Interviewer: The target is a helix-turn-helix domain-containing protein from Barnesiella, with this sequence: MTIMTIEELSKKACEIRKKKGLSQYNIWKQGMNFGTVIAIESGKNVNLNNFLKYCEIVGIDVTLEEKE

The binder is an antibody Fv, whose heavy and light chains start as: VH: QVQLVQSGAEVKKPGASVKVSCKASGYTFTKSIMHWVRQAPGQGLEWMGYIAANSGKTNYHQNFKDRVTMTRDTSISTAYMELSRLRSDDTAVYYCARNYPVSYAIEVVDPWGQGTTVTVSS VL: DIVMSQSPSSLSASVGDRVTITCKSSQSLLISGIGKNFLAWYQQKPGKSPKLLIYWATNRFSGVPDRFSGSGSGTDFTLTISSLQPEDFATYYCQQQDMLDTFGQGTKLEIK

Where does it sit?

Designer: Mainly on the target's loop from G21 to S23 and the helical residues Y25, N26, W28, K29, Q30 and F34. All structures and binding outcomes here are predictions, with no experimental measurements behind them. Numbering runs sequentially along each chain, and binder residues are always marked heavy or light.

Interviewer: The first trial is heavy A52->W, in CDR-H2, where the alanine rests against target Q30. What happens?

Designer: Predicted affinity falls sharply. The variant has no reliable placement on the target, so its contacts are unknown. Tryptophan is probably too bulky for the space beside Q30.

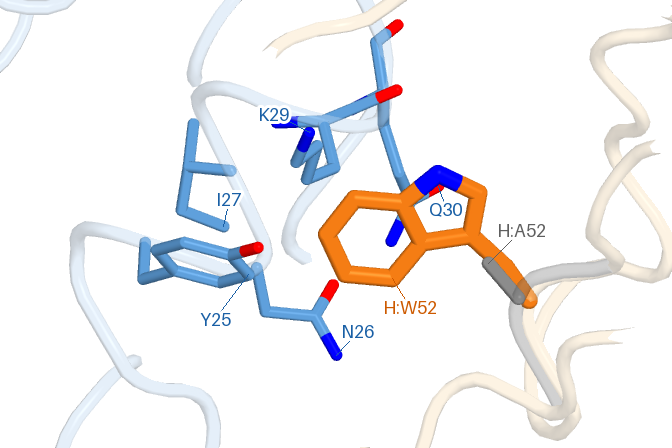
Heavy A52->W is overlaid on the earlier pose near target K29 and Q30, with the old side chain gray, the new one orange and target residues blue. Throughout, dashed lines are the polar contacts of just the one model drawn; a bond that most other predictions lack is treated as absent in the text.

Interviewer: What about heavy Y50->W with heavy A52->L? The tyrosine lies against target K29 and hydrogen-bonds to its backbone, while the alanine meets Q30.

Designer: The pair is predicted to bind worse, again with an uncertain pose. Added bulk or loss of the tyrosine hydroxyl could be responsible, but their effects cannot be separated.

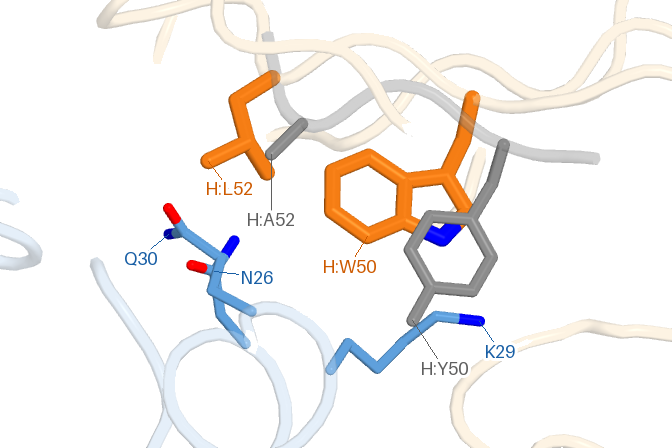
Heavy Y50->W and heavy A52->L appear with target N26, K29 and Q30.

Interviewer: In CDR-H3, heavy N99 hydrogen-bonds to target Y25. How does heavy N99->L fare?

Designer: It is expected to hurt a great deal, and no dependable complex emerges. Leucine's side chain cannot form hydrogen bonds and is somewhat bulkier, which may suit this spot poorly.

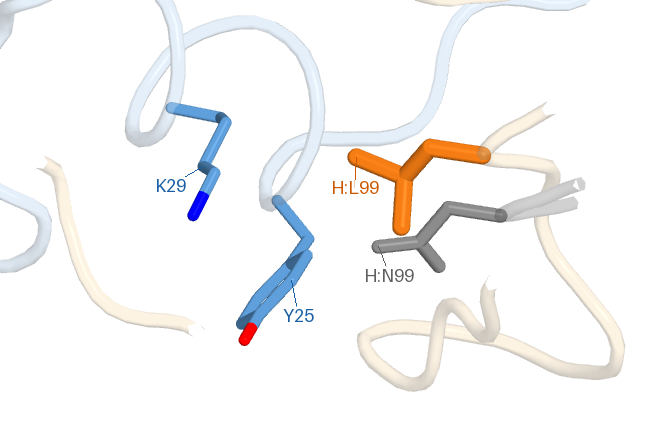
Heavy N99->L is shown beside target Y25 and K29.

Interviewer: Heavy K31, in CDR-H1, touches target G21 and bonds to N26 through its own backbone. What does heavy K31->S do?

Designer: Predicted affinity rises, so this becomes the template, the best design so far and the base for further substitutions. Serine keeps those contacts and adds hydrogen bonds to the backbone of target K20 and G21. Its short side chain seems to hold a hydroxyl at a distance that lysine overshoots.

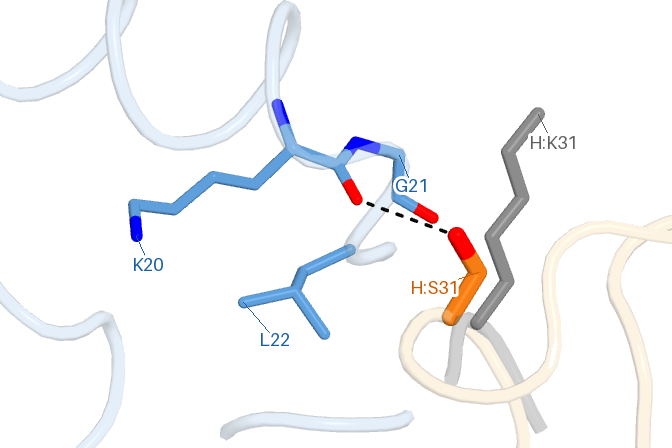
Heavy K31->S is drawn with target K20, G21 and L22.

Interviewer: In this template, heavy N99 only grazes target Y25. What about heavy N99->Y?

Designer: That variant is predicted to bind far worse, and its position is unresolved. With both leucine and tyrosine faring badly, I infer that the position favors a small polar residue, even when direct contact is faint.

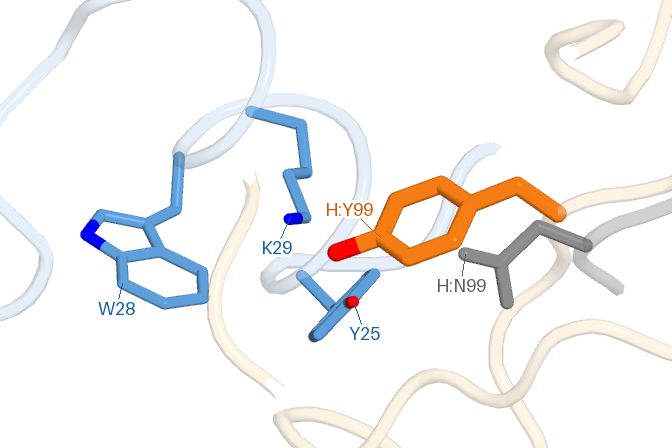
Heavy N99->Y is laid onto the earlier pose near target Y25, W28 and K29.

Interviewer: Next come heavy S32->T and light F38->Y. The serine just brushes target N26, and the phenylalanine, in CDR-L1, lies against Y25 and W28.

Designer: Together they are expected to hurt. Both new residues keep the old contacts, but heavy S31 loses its hydrogen bonds to the backbone of target K20 and G21. Threonine's extra methyl may disturb its neighbor, though the tyrosine could also contribute.

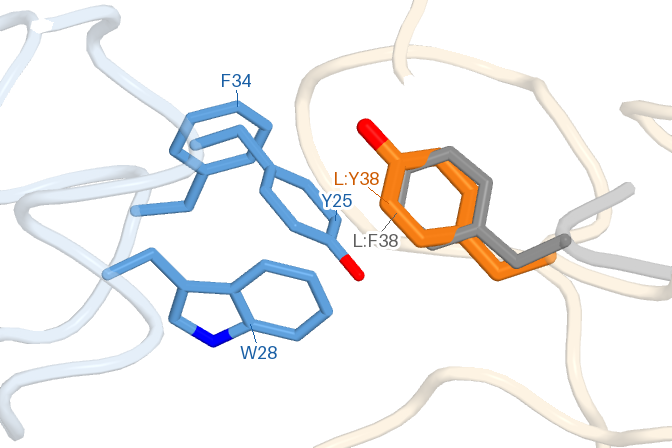
Light F38->Y appears with target Y25, W28 and F34.

Interviewer: The backbone of light Q97, in CDR-L3, hydrogen-bonds to target Y25 and K29. Does light Q97->L change anything?

Designer: Predicted affinity holds about steady, and the template stays. Leucine makes the same bonds, presumably because they depend on the main chain.

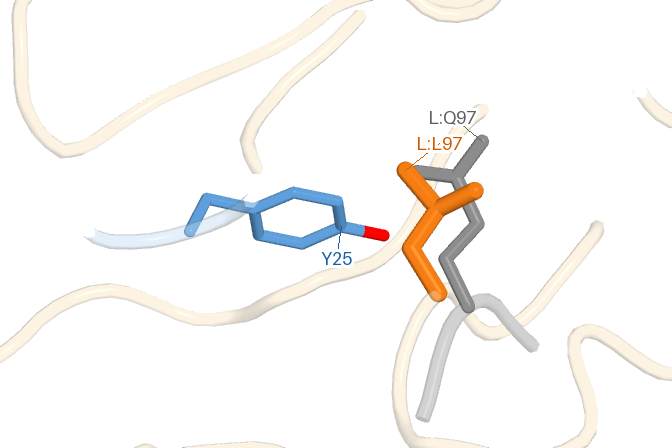
Light Q97->L is shown beside target Y25.

Interviewer: Now take heavy S31->N with heavy E107->V. The serine bonds to target K20, G21 and N26. The glutamate hydrogen-bonds to S23 and sits against both it and Y25.

Designer: Predicted affinity falls steeply. Asparagine retains target G21 and N26 but loses K20, while valine touches only Y25. Heavy N99 gains packing against Y25, but light Q97 loses its bond there. Lost hydrogen bonding around the target loop is a plausible cause, though neither substitution can be blamed alone.

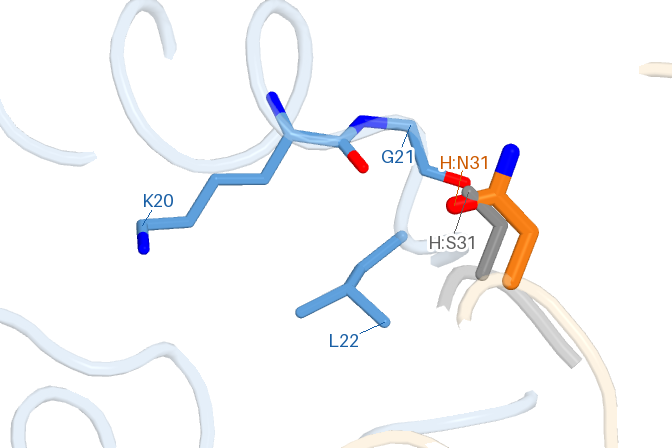
Heavy S31->N is drawn with target K20, G21 and L22.

Interviewer: How about heavy Y50->Q with light F38->L, replacing the rings that meet target K29 and the Y25 and W28 pair, respectively?

Designer: This design is predicted to bind much worse. No trustworthy pose is available to explain why. Reduced packing is one possibility, but the trial does not show which substitution matters.

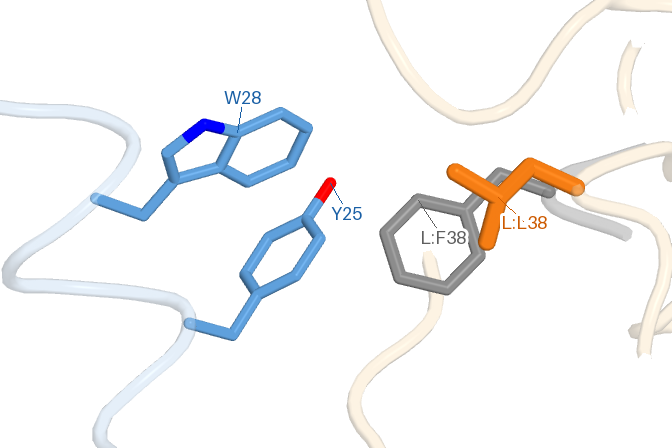
Light F38->L is overlaid on the earlier pose beside target Y25 and W28.

Interviewer: Heavy Y104, in CDR-H3, has no consistent contact with the target. What comes of heavy Y104->D?

Designer: It is expected to help, and it joins heavy S31 in the template. Aspartate forms a salt bridge with target R17, and its backbone bonds to that of Q24, although light M99 loses contact with W28. The likely benefit is a negative charge facing a basic part of the target.

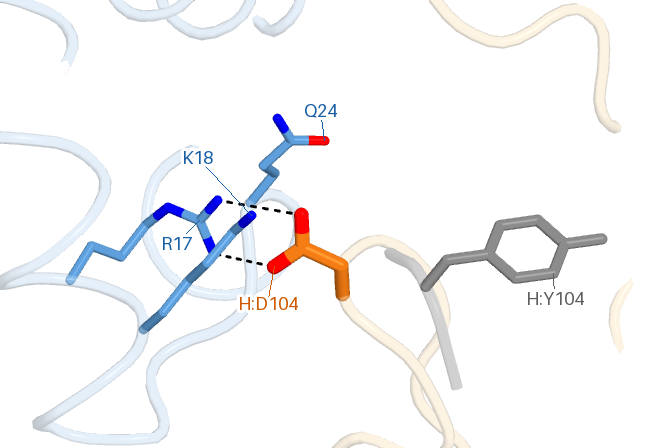
Heavy Y104->D appears near target R17, K18 and Q24, with the old binder laid onto the new pose.

Interviewer: Light I34 leans on target F34. And light I34->M?

Designer: Predicted binding is essentially unchanged, so isoleucine stays. Methionine meets the same ring, suggesting that either hydrophobic side chain can cover it.

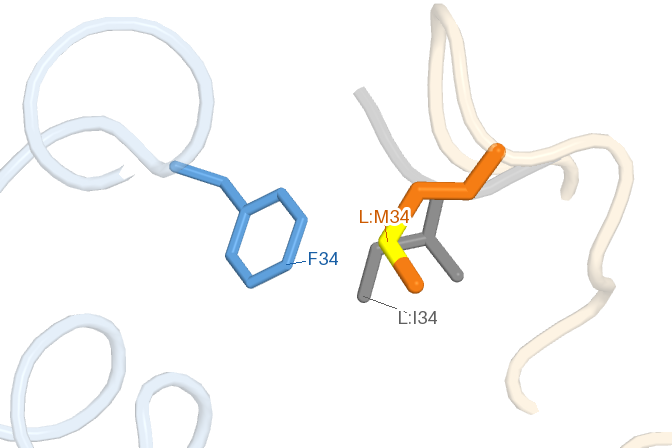
Light I34->M is shown with target F34.

Interviewer: Light D98 currently rests against target W28. What follows from light D98->T?

Designer: It is expected to be roughly neutral and is not carried forward. Threonine keeps that packing and makes a backbone hydrogen bond to target K29, while light I31 loses contact with target F34. The gain and loss may cancel.

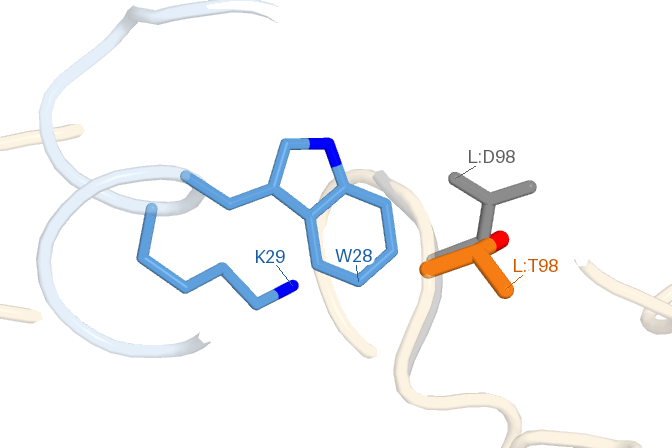
Light D98->T is drawn beside target W28 and K29.

Interviewer: Consider light G33->P with light F38->P. The glycine has no lasting target contact, while the phenylalanine lies against target Y25 and W28.

Designer: The pair is predicted to bind better, and both enter the template. Light P33 settles against target G35, whereas light P38 makes no stable contact. Target Y25 gains packing from light W56 and a bond between its backbone and that of heavy A105. Prolines restrict backbone motion, so they may shape CDR-L1 in a way that lets other residues approach. Neither earns the credit alone, but the phenylalanine ring is dispensable in this combination.

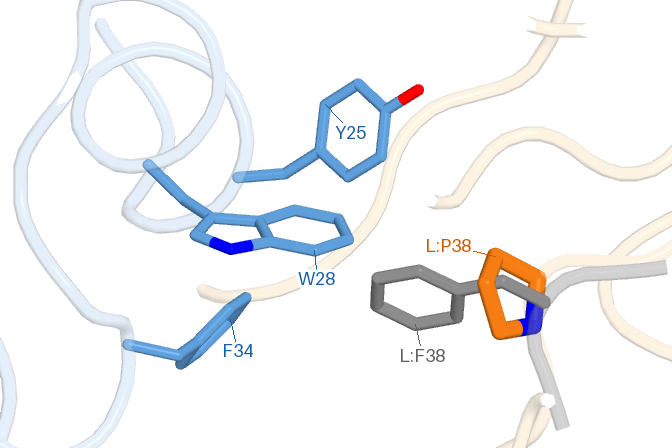
Light F38->P appears with target Y25, W28 and F34.

Interviewer: Heavy A105 now has that backbone bond to target Y25. What does heavy A105->V bring?

Designer: Little change in predicted affinity, so alanine remains. Valine preserves the bond and reaches target F34, but heavy D104 loses a salt bridge to K18 that the current template has. The added packing may only offset that loss.

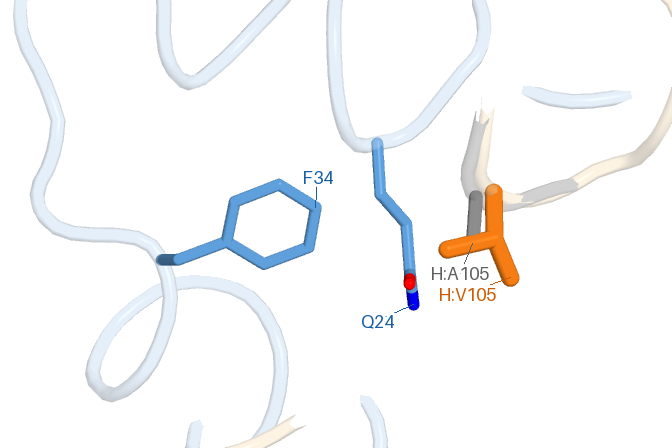
Heavy A105->V is shown near target Q24 and F34.

Interviewer: Heavy P101, also in CDR-H3, sits against target S23. How does heavy P101->L turn out?

Designer: It is expected to hurt badly. Leucine touches target G21, L22 and S23, and the pose shifts. Heavy D104 gains packing with Q24 and light I31 with Y25, but heavy S31 loses its hold on K20 and G21. The larger, more flexible residue probably displaces well-placed hydrogen bonds, which the extra packing cannot replace.

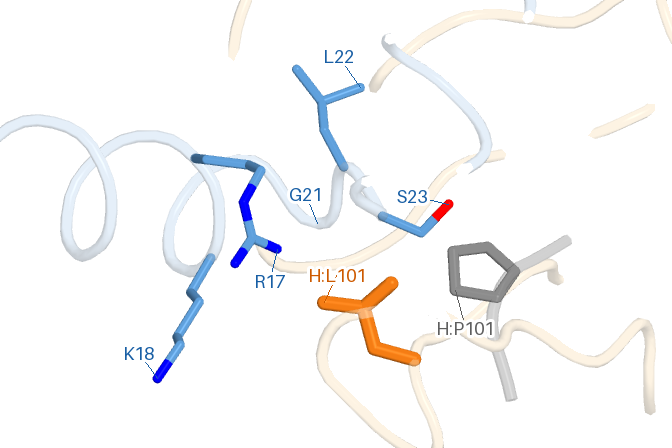
Heavy P101->L is drawn with target G21, L22 and S23.

Interviewer: In the present template, light D98 touches target W28 and bonds to K29 through its backbone. What about light D98->L?

Designer: It is predicted to bind about as well, and the template is unchanged. Leucine keeps target W28 but drops the K29 bond. Heavy A105 and light Q97 lose their backbone bonds to Y25, while heavy N99 gains packing with Y25 and heavy A105 with target F34. Here the exchange appears to balance.

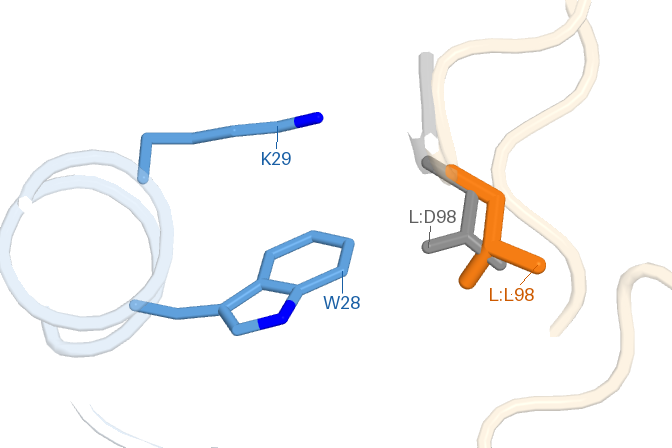
Light D98->L appears beside target W28 and K29.

Interviewer: Which design is best overall?

Designer: The one carrying heavy K31->S, heavy Y104->D, light G33->P and light F38->P. It is predicted to bind far better than the start, with a confidently modelled interface. Its sequence is: VH: QVQLVQSGAEVKKPGASVKVSCKASGYTFTSSIMHWVRQAPGQGLEWMGYIAANSGKTNYHQNFKDRVTMTRDTSISTAYMELSRLRSDDTAVYYCARNYPVSDAIEVVDPWGQGTTVTVSS VL: DIVMSQSPSSLSASVGDRVTITCKSSQSLLISPIGKNPLAWYQQKPGKSPKLLIYWATNRFSGVPDRFSGSGSGTDFTLTISSLQPEDFATYYCQQQDMLDTFGQGTKLEIK

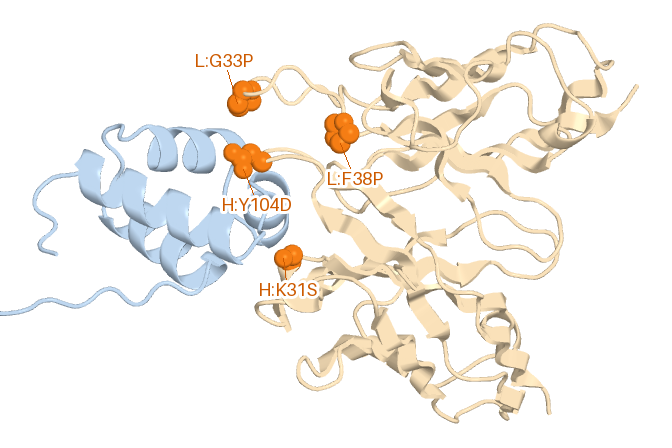
The whole final complex shows the target in pale blue and the binder in pale orange, with side chains that differ from the start as orange spheres.

Interviewer: So what does this target want from a binder?

Designer: Around the target's loop, the predictions favor well-placed polar groups: a small hydroxyl at heavy 31 for the backbone of K20 and G21, and an acid at heavy 104 for R17 and K18. The best design also keeps heavy P101 and heavy E107 against S23, and the small, polar heavy N99 by Y25.

Further along, target K29 is held by the ring and hydroxyl of heavy Y50 and a salt bridge from light D101. Target Q30 meets the small heavy A52 and takes hydrogen bonds from heavy N54 and heavy S55. The patch of Y25, W28, F34 and G35 is covered by hydrophobic side chains, namely light I31, light P33, light I34 and light W56, with the two CDR-L1 prolines favored as a pair.

Light 34, light 97, light 98 and heavy 105 tolerate the substitutions tried, without clear predicted gain. The predictions argue against larger residues at heavy 52, heavy 99 and heavy 101, and against changes that pull heavy S31 off the target's backbone, even when they add packing elsewhere.